Q: The target is a helix-turn-helix transcriptional regulator from Blautia: MGKSPILKESERRICMILKAARVNAGFSQSQVGKVLQVSKSTVSRWERGETPVDEKTKYKLSILYQVDLEQLEFKNQKEK

The starting binder is a nanobody, numbered sequentially along its chain: EVQLVESGGGLVQAGGSLRLSCVASGITSDRHYMAWYRQPPGNERDWVATIVGSHTFYADSVKGRFTVSRDNAKNTLYLQMNSLEPEDTATYYCWDHDRKIWGQGTLVTVSS

The predicted pose of the binder on its target:
């Protein structure tokens, strides 16, 4: 195993929390809500981890924010 | 400098079809977010459809009747509008999200 420096900032962006992805893509919560046909409040609750995000919606968010789904981090997930 | 120019609006009878065009004067990318909005007379501007790369999203009121597409070689965004209804009467605007610019709008009037 080679030793990796801790200075690689591009590697820090491997996973993005939902809020950061939205802001980076230049969207307000209201704009996201319109496109996904949910309330601004629902978008806010997703970002705070108060409401789980279903898999279909996760995919739509990855497309809208132009971030690979594997790079998005969802806080309040229902795991089996 | 990037400008958006819409065309294709006009008067059409209910049940008819129109295709709107929006020509963008500037460099676009395959990840470029573009959208159509409409402003009915006396009302707020309302979202219609979005295209990001090859993916599309539609407002429920137009789903199944309207299709957004683009021709990257011509830097042109299209909105195909079928089965038009009088409530589709509005000024239609092209939106470039990355550049935060609107086109001038093109008026669509749907008569019964």
């Amino acid at each position: 195993m080679g030793k990796s420096p801790i200075l690689k900032e591009s590697e820090r962006r491997i996973c993005m929390i939902l809020k950061a992805a939205r802001v980076n893509a230049g969207f307000s919560q209201s704009q996201v809500g319109k496109v996904l046909q949910v309330s601004k409040s629902t978008v806010s609750r997703w970002e705070r981890g108060e409401t789980p995000v279903d898999e279909k919606t996760k995919y739509k968010l990855s497309i809208l924010y132009q971030v690979d789904l594997e790079q998005l981090e969802f806080k309040n997930q229902k795991e089996k | 400098e990037v400008q958006l120019v819409e065309s294709g609006g006009g008067l059409v009878q209910a049940g008819g079809s129109l295709r709107l065009s929006c020509v963008a004067s500037g460099i676009t990318s395959d990840r470029h977010y573009m959208a159509w909005y409409r402003q009915p007379p006396g009302n707020e501007r309302d979202w219609v459809a979005t295209i990001v790369g090859s993916h599309t999203f539609y407002a429920d009121s137009v789903k199944g009747r309207f299709t957004v597409s683009r021709d990257n070689a011509k830097n042109t965004l299209y909105l195909q509008m079928n089965s038009l209804e009088p409530e589709d009467t509005a000024t239609y605007y092209c939106w470039d999200h990355d550049r935060k610019i609107w086109g001038q709008g093109t008026l669509v009037t749907v008569s019964s």

A: Every structure and binding effect discussed here is computed rather than measured.

Q: The first round makes R31A, Y33F, T50I and F57Y. The binder's Arg31 has a backbone hydrogen bond to target Gln66, and its Tyr33 rests on target Phe27 and Leu64. Its Thr50 grazes target Val35, and its Phe57 lies against target Val35 and Ile63. Do these edits improve binding, or are they a liability?

A: They're a large predicted liability, so the starting sequence remains the working design. The variant has no reliable placement on the target. The hydroxyl added at position 57 may suit its nonpolar neighbours poorly, but any of the four edits could be responsible.

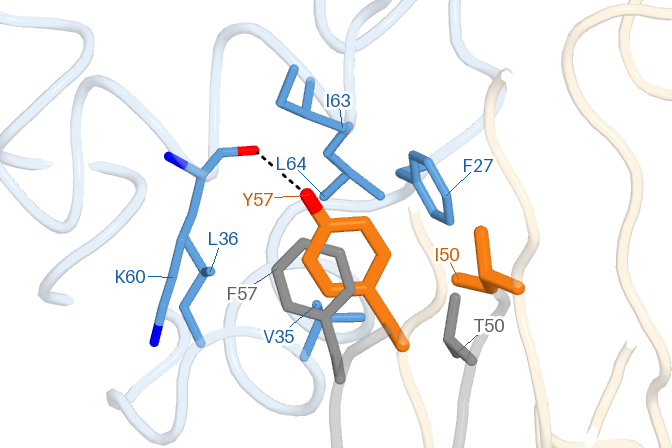
F57Y and T50I, with old side chains in gray and new ones in orange, near target Val35, Lys60 and Ile63 in blue. Throughout, dashed lines are the polar contacts of just the one model drawn; the description keeps to bonds found in a majority of the models.

Q: Next come Y33E and A59N. The binder's Tyr33, in CDR1, meets target Phe27 and Leu64, while its Ala59, in CDR2, just reaches target Gln37. Evaluate their effect on affinity.

A: Predicted affinity decreases sharply, and no dependable complex forms in the model. Glutamate plausibly pays a price for bringing a charge beside two hydrophobic side chains, though A59N may contribute.

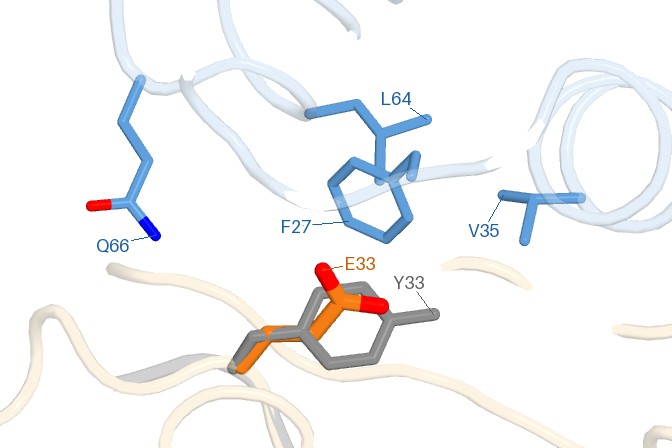
Y33E, overlaid on the earlier pose, with target Phe27, Leu64 and Gln66.

Q: Consider D30S, R31P, Y33P and V52I. The binder's Asp30 has no steady contact, its Arg31 hydrogen-bonds to target Gln66, its Tyr33 covers target Phe27 and Leu64, and its Val52 leans on target Gln66. Is this variant affinity-enhancing, affinity-reducing or neutral?

A: Affinity-enhancing, by prediction, and all four edits enter the working design. The binder's Ile52 sits against target Leu64 as well as Gln66. Both prolines graze target Gln66, and the one at 33 also brushes target Phe27. Binder Ser30 stays free, and binder Asp60 loses its packing with target Gln37. The prolines may help by stiffening CDR1, although no edit can be credited alone. An aromatic ring at 33 is evidently dispensable in this combination.

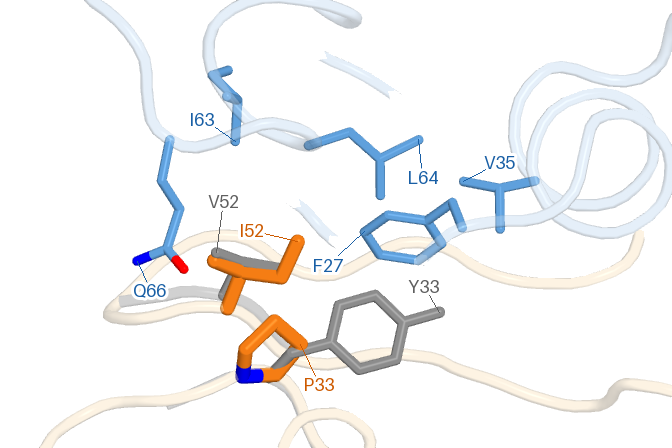
V52I and Y33P with target Phe27, Leu64 and Gln66.

Q: The binder's His55, in CDR2, rests on Ile63 in a target helix, and its Trp95, in CDR3, lightly touches target Gln31. Which direction does binding move with H55F and W95H?

A: Steeply downward in the prediction, leaving the new contacts uncertain. Phenylalanine would seem a natural partner for isoleucine, so the old contacts offer little explanation. Histidine's polarity may matter, or the tryptophan may support the binder's own structure.

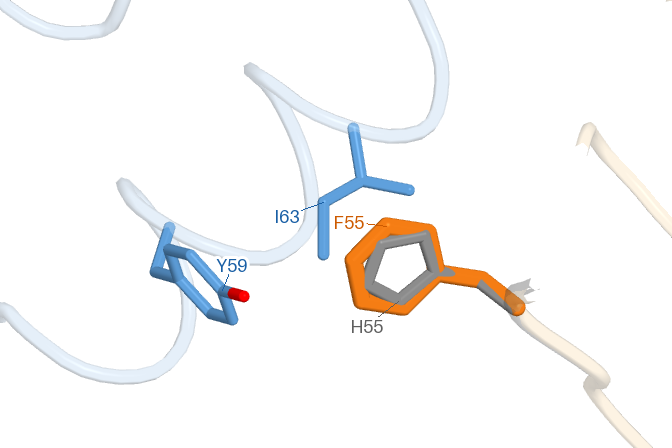
H55F, overlaid on the earlier pose, with target Tyr59 and Ile63.

Q: The binder's Ala59 now has no steady contact, while its Lys100 hydrogen-bonds to the backbone of target Gly26. In the computational model, do A59V and K100Q tighten or loosen the complex?

A: They tighten the modelled complex, and both are carried forward. The binder's Val59 brushes target Gln37, and its Gln100 only grazes target Gly26. The lysine's hydrogen bond thus appears expendable, but such faint contacts do not explain the gain.

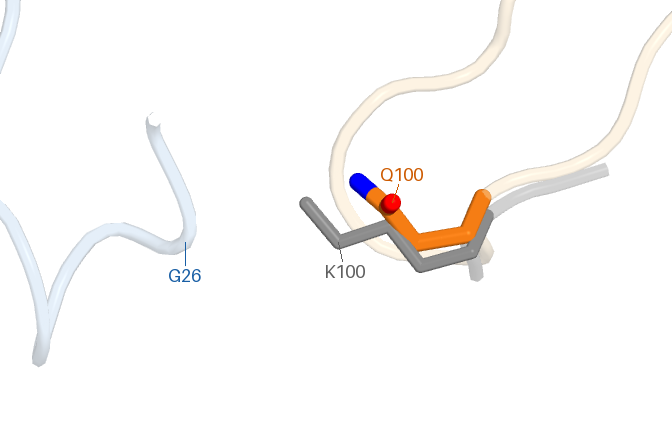
K100Q with target Gly26.

Q: Now take P31S, P33N, W95Q and H97W. In the working design, binder Pro31 has a backbone hydrogen bond to target Gln66, which binder Pro33 also presses against. The binder's Trp95 grazes target Gln31, and its His97 hydrogen-bonds to the backbone of target Ala25 and Gly26 while resting on Phe27. Do the edits improve binding, or are they a liability?

A: They're a serious predicted liability, with no trustworthy binding position. A bulky tryptophan probably cannot reproduce histidine's hydrogen-bond geometry, and removing both prolines may also loosen CDR1.

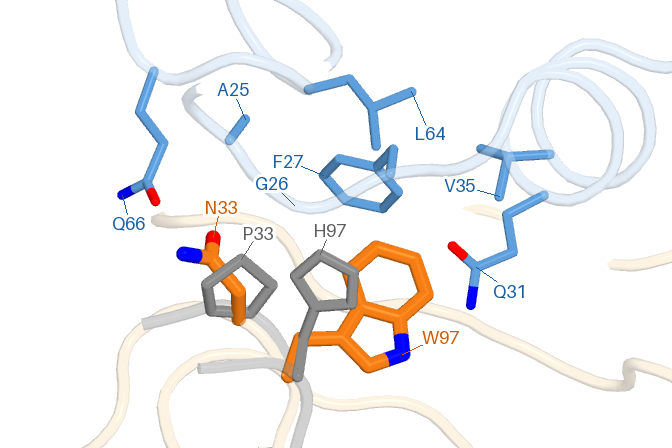
H97W and P33N, overlaid on the earlier pose, with target Ala25, Gly26, Phe27 and Gln66.

Q: The binder's Ile52 contacts target Leu64 and Gln66, its His55 meets target Ile63, and its Gln100 skims target Gly26. Evaluate the effect of I52L, H55I and Q100T on affinity.

A: Computed affinity decreases greatly, and the binder's placement becomes unreliable. Leucine and isoleucine are both hydrophobic, so this part of the target may need particular shapes as well as nonpolar surface. The part played by Q100T cannot be separated out.

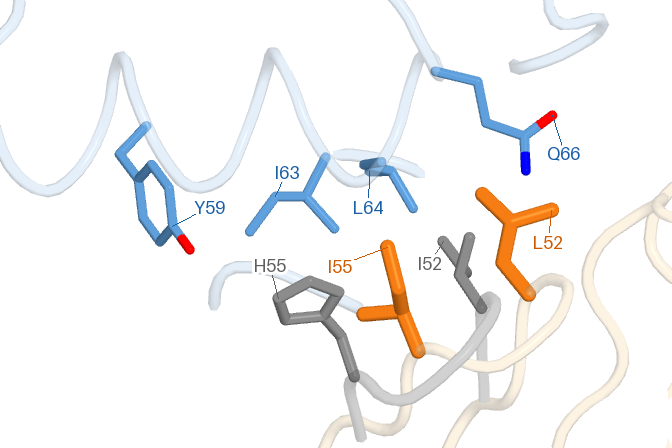
I52L and H55I with target Ile63, Leu64 and Gln66.

Q: W95S and Q100E change two CDR3 residues that only brush the target, at its Gln31 and Gly26 respectively. How would you classify this variant: affinity-enhancing, affinity-reducing or neutral?

A: Strongly affinity-reducing in the model, with no settled interface. Those light contacts hardly account for it. Serine may leave a gap where tryptophan braces CDR3, or the added negative charge may be unwelcome near the target's backbone carbonyls.

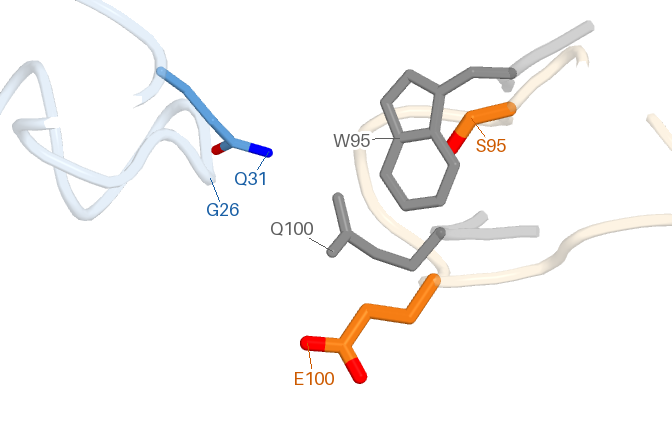
Q100E and W95S with target Gly26 and Gln31.

Q: The binder's Pro31 has its backbone bond to target Gln66, its His55 touches target Ile63, and its Phe57 spans target Val35 and Ile63. Which direction does binding move with P31V, H55D and F57Y?

A: Far downward, as predicted, and no new contacts can be trusted. Aspartate and tyrosine both add polarity at a hydrophobic patch, a plausible cause. F57Y has now appeared in two losses, though always with other edits.

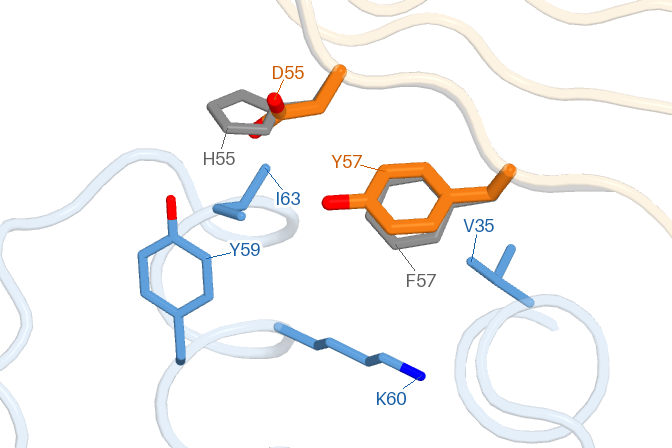
F57Y and H55D, overlaid on the earlier pose, with target Val35, Lys60 and Ile63.

Q: H32N, G53R and D98N alter one residue in each CDR, none in steady contact with the target. Do they tighten or loosen the modelled complex?

A: They tighten it in the model, and all three join the working design. The binder's Arg53 just reaches target Gln66, while its Asn32 and Asn98 have no lasting partner. The contacts leave the gain unexplained; a change in loop shape is one possibility.

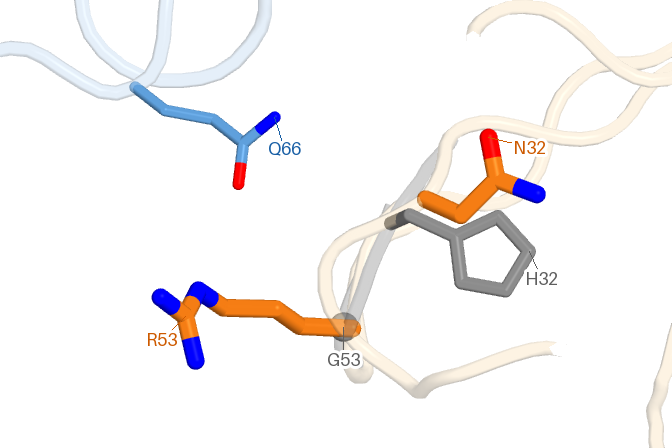
G53R and H32N with target Gln66.

Q: The binder's Phe57 now lies against target Val35, Lys60 and Ile63. Its Thr50 grazes target Val35, and its Val59 grazes target Gln37. Do T50D, F57G and V59P improve binding, or are they a liability?

A: They're a major liability in the prediction, which finds no convincing complex. Glycine removes a ring that bridges two target helices, which is probably costly. A charge beside target Val35 and a proline constraining the binder's backbone could add to the damage.

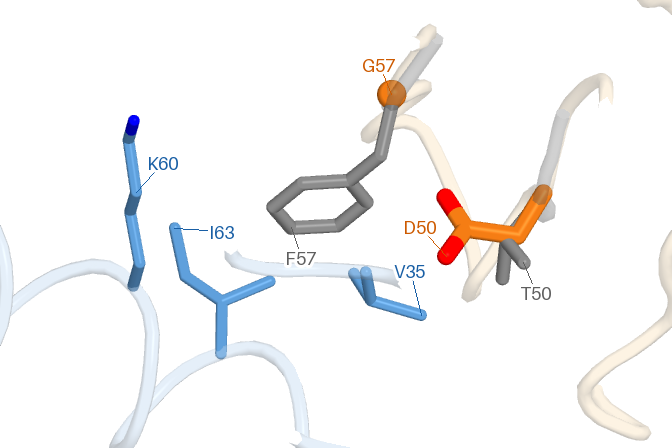
F57G and T50D, overlaid on the earlier pose, with target Val35, Lys60 and Ile63.

Q: Evaluate the effect of H55W, V59N and H97M on affinity. The binder's His55 sits on target Ile63, its Val59 skims target Gln37, and its His97 holds the backbone of target Ala25 and Gly26 while touching Phe27.

A: Expected affinity decreases markedly, and the interface is left undefined. Methionine can pack against a ring but cannot replace histidine's hydrogen bonds, and tryptophan may be too large at 55. Either could underlie the loss.

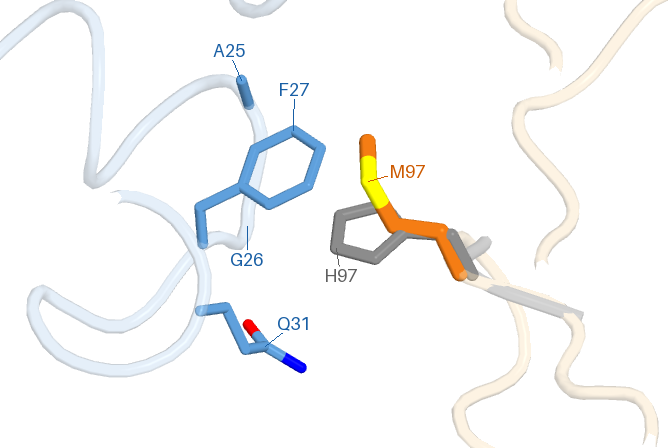
H97M, overlaid on the earlier pose, with target Ala25, Gly26 and Phe27.

Q: In CDR2, the binder's Ile52 rests on target Leu64 and Gln66, and its Arg53 brushes that same glutamine. Classify the variant with I52V and R53N as affinity-enhancing, affinity-reducing or neutral.

A: Affinity-enhancing in the prediction, so it becomes the working design. The binder's Val52 keeps both contacts, and its Asn53 still brushes target Gln66. Elsewhere, binder Asn32 gains a hydrogen bond to target Gln66, and binder Asp60 gains a backbone hydrogen bond to target Gln37. The binder's Pro31 loses its bond to target Gln66, and its Pro33 eases off target Phe27. The smaller side chains may let the binder settle differently. The return to valine also suggests that isoleucine is not needed at 52.

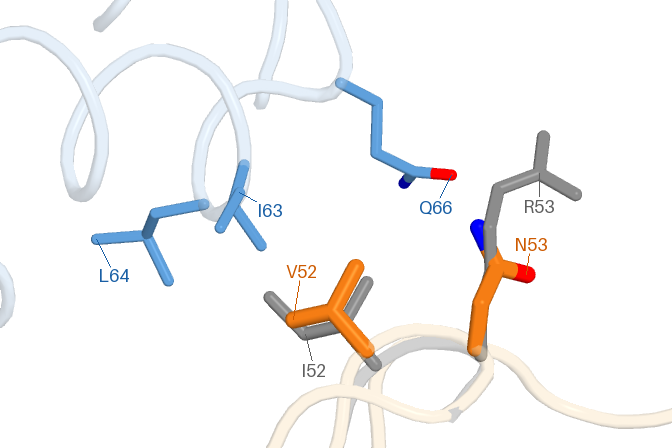
I52V and R53N with target Ile63, Leu64 and Gln66.

Q: Next are N32I, P33F, H55N and V59A. The binder's Asn32 hydrogen-bonds to target Gln66, and its His55 meets target Ile63. Its Pro33 lightly touches target Phe27 and Gln66, as its Val59 does target Gln37. Which direction does binding move?

A: Predicted binding moves well downward, without a credible docking position. Isoleucine's side chain cannot hydrogen-bond as asparagine's can, and phenylalanine may reshape CDR1, but the two CDR2 edits could matter as much.

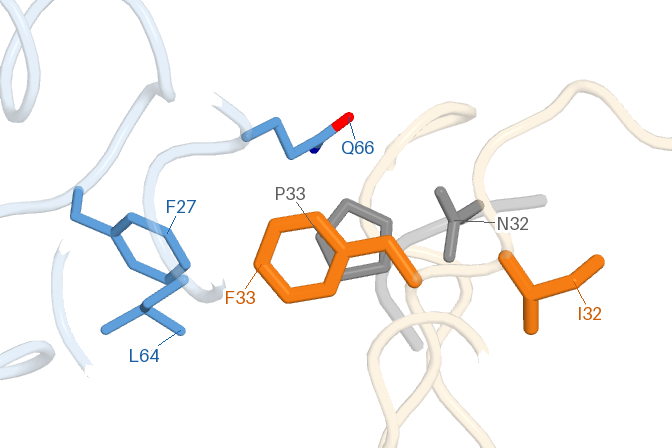
P33F and N32I with target Phe27, Leu64 and Gln66.

Q: The binder's Val52 nestles against target Leu64 and Gln66, and its Val59 grazes target Gln37. In the model, do V52T and V59I tighten or loosen the complex?

A: They loosen the modelled complex greatly, and its geometry becomes uncertain. Threonine is about the size of valine but swaps a methyl for a hydroxyl, which may sit poorly against target Leu64. The extra bulk at 59 cannot be ruled out.

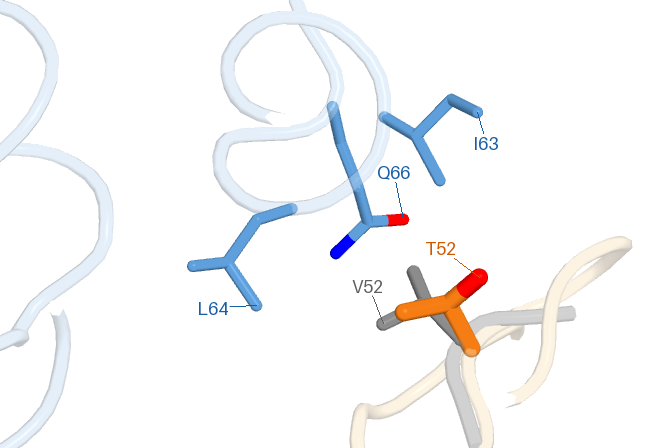
V52T, overlaid on the earlier pose, with target Ile63, Leu64 and Gln66.

Q: The binder's His55 contacts target Ile63, its His97 engages target Ala25, Gly26 and Phe27, and its Asn98 now skims target Ala25. Do H55R, H97W and N98M improve binding, or are they a liability?

A: They're a heavy computed liability, with no contacts firm enough to describe. As with the earlier H97W variant, disrupted hydrogen bonds to the target's backbone are a likely cause. Arginine also brings a charge next to target Ile63.

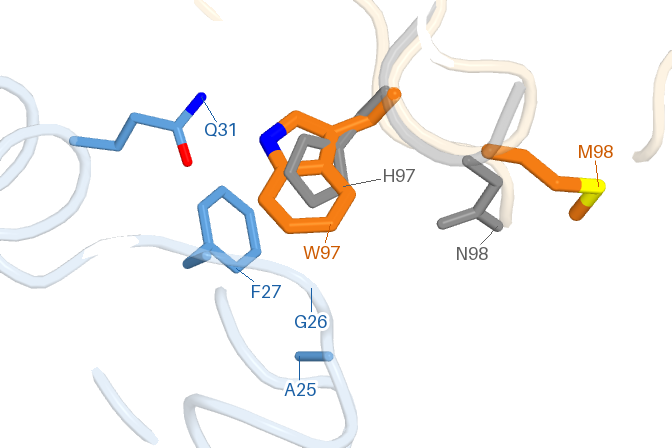
H97W and N98M, overlaid on the earlier pose, with target Ala25, Gly26 and Phe27.

Q: Evaluate how N32F, H55F, F57R and H97Y affect affinity. The binder's Asn32 bonds to target Gln66, and its His97 to the backbone of target Ala25 and Gly26. Its His55 and Phe57 share target Ile63, with the phenyl ring also reaching target Val35 and Lys60.

A: Predicted affinity decreases steeply, and the binder finds no clear position. The edits disturb hydrogen bonding and hydrophobic packing together, so the loss probably has several sources.

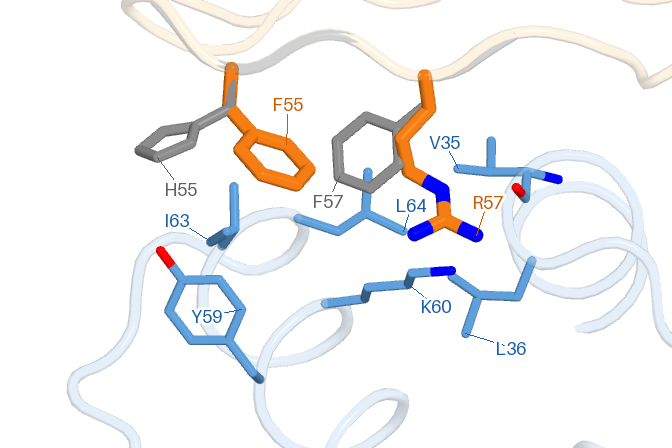
F57R and H55F, overlaid on the earlier pose, with target Val35, Lys60 and Ile63.

Q: The binder's Pro33 brushes target Phe27 and Gln66, its Phe57 covers target Val35, Lys60 and Ile63, and its Asn98 grazes target Ala25. Is the variant with P33N, F57G and N98P affinity-enhancing, affinity-reducing or neutral?

A: Severely affinity-reducing, by computation, with no dependable interface. Losing the phenyl ring is the simplest explanation, although removing one proline and adding another could distort CDR1 and CDR3.

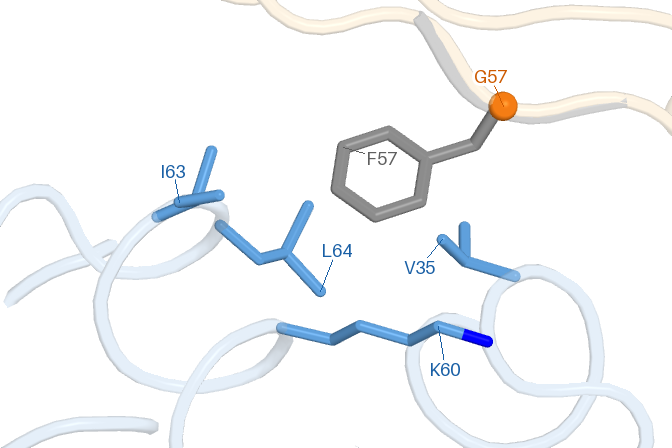
F57G, overlaid on the earlier pose, with target Val35, Lys60, Ile63 and Leu64.

Q: Which direction does binding move with F57G and Q100W? The binder's Phe57 sits on target Val35, Lys60 and Ile63, while its Gln100 only just meets target Gly26.

A: Sharply downward in the model, and the new contacts are unresolved. Every variant with glycine at 57 fares badly, which suggests that the ring matters and that a large side chain added in CDR3 does not make up for it.

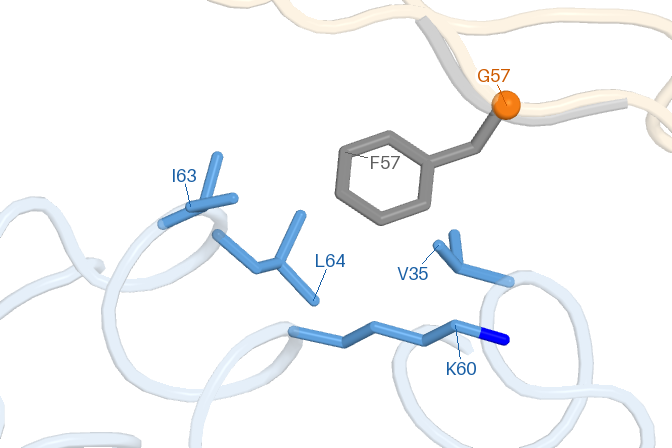
F57G, set onto the earlier pose, beside target Val35, Lys60 and Ile63.

Q: Which design comes out best overall?

A: The working design reached with I52V and R53N, which is predicted to bind far better than the start and has a confidently modelled interface. It carries D30S, R31P, H32N, Y33P, G53N, A59V, D98N and K100Q, with position 52 back at valine.

Its sequence is: EVQLVESGGGLVQAGGSLRLSCVASGITSSPNPMAWYRQPPGNERDWVATIVNSHTFYVDSVKGRFTVSRDNAKNTLYLQMNSLEPEDTATYYCWDHNRQIWGQGTLVTVSS

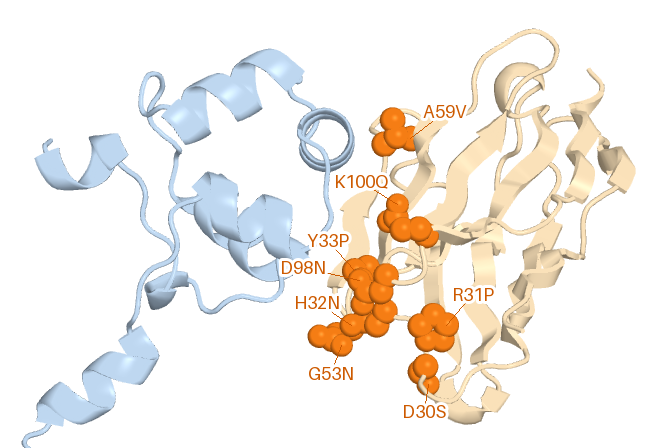
The whole final complex, with the target in pale blue, the binder in pale orange and the side chains that differ from the start as orange spheres.

Q: What does this target want from a binder?

A: The predictions favor close packing on its helices, with hydrogen bonds in and beside the neighbouring loops. For packing, they favor the binder's aromatic Phe57 across target Val35, Lys60 and Ile63, its His55 on target Ile63, and a nonpolar valine or isoleucine at 52 against target Leu64 and Gln66. For hydrogen bonds, they favor binder His97 at the backbone of target Ala25 and Gly26, where it also rests on Phe27, and a small polar asparagine at 32 facing target Gln66. Two unedited framework residues take part as well: binder Trp47 lies on target Lys34 and Val35, and binder Asp60 has a backbone hydrogen bond to target Gln37.

The predicted gains come mostly from edits around that core, including the pair of prolines in CDR1. The predictions argue against replacing the binder's His55, Phe57, Trp95 or His97, and against adding charges or hydroxyls that face the hydrophobic patch. Since every round combines edits, these are patterns across variants, and no single residue's contribution is isolated.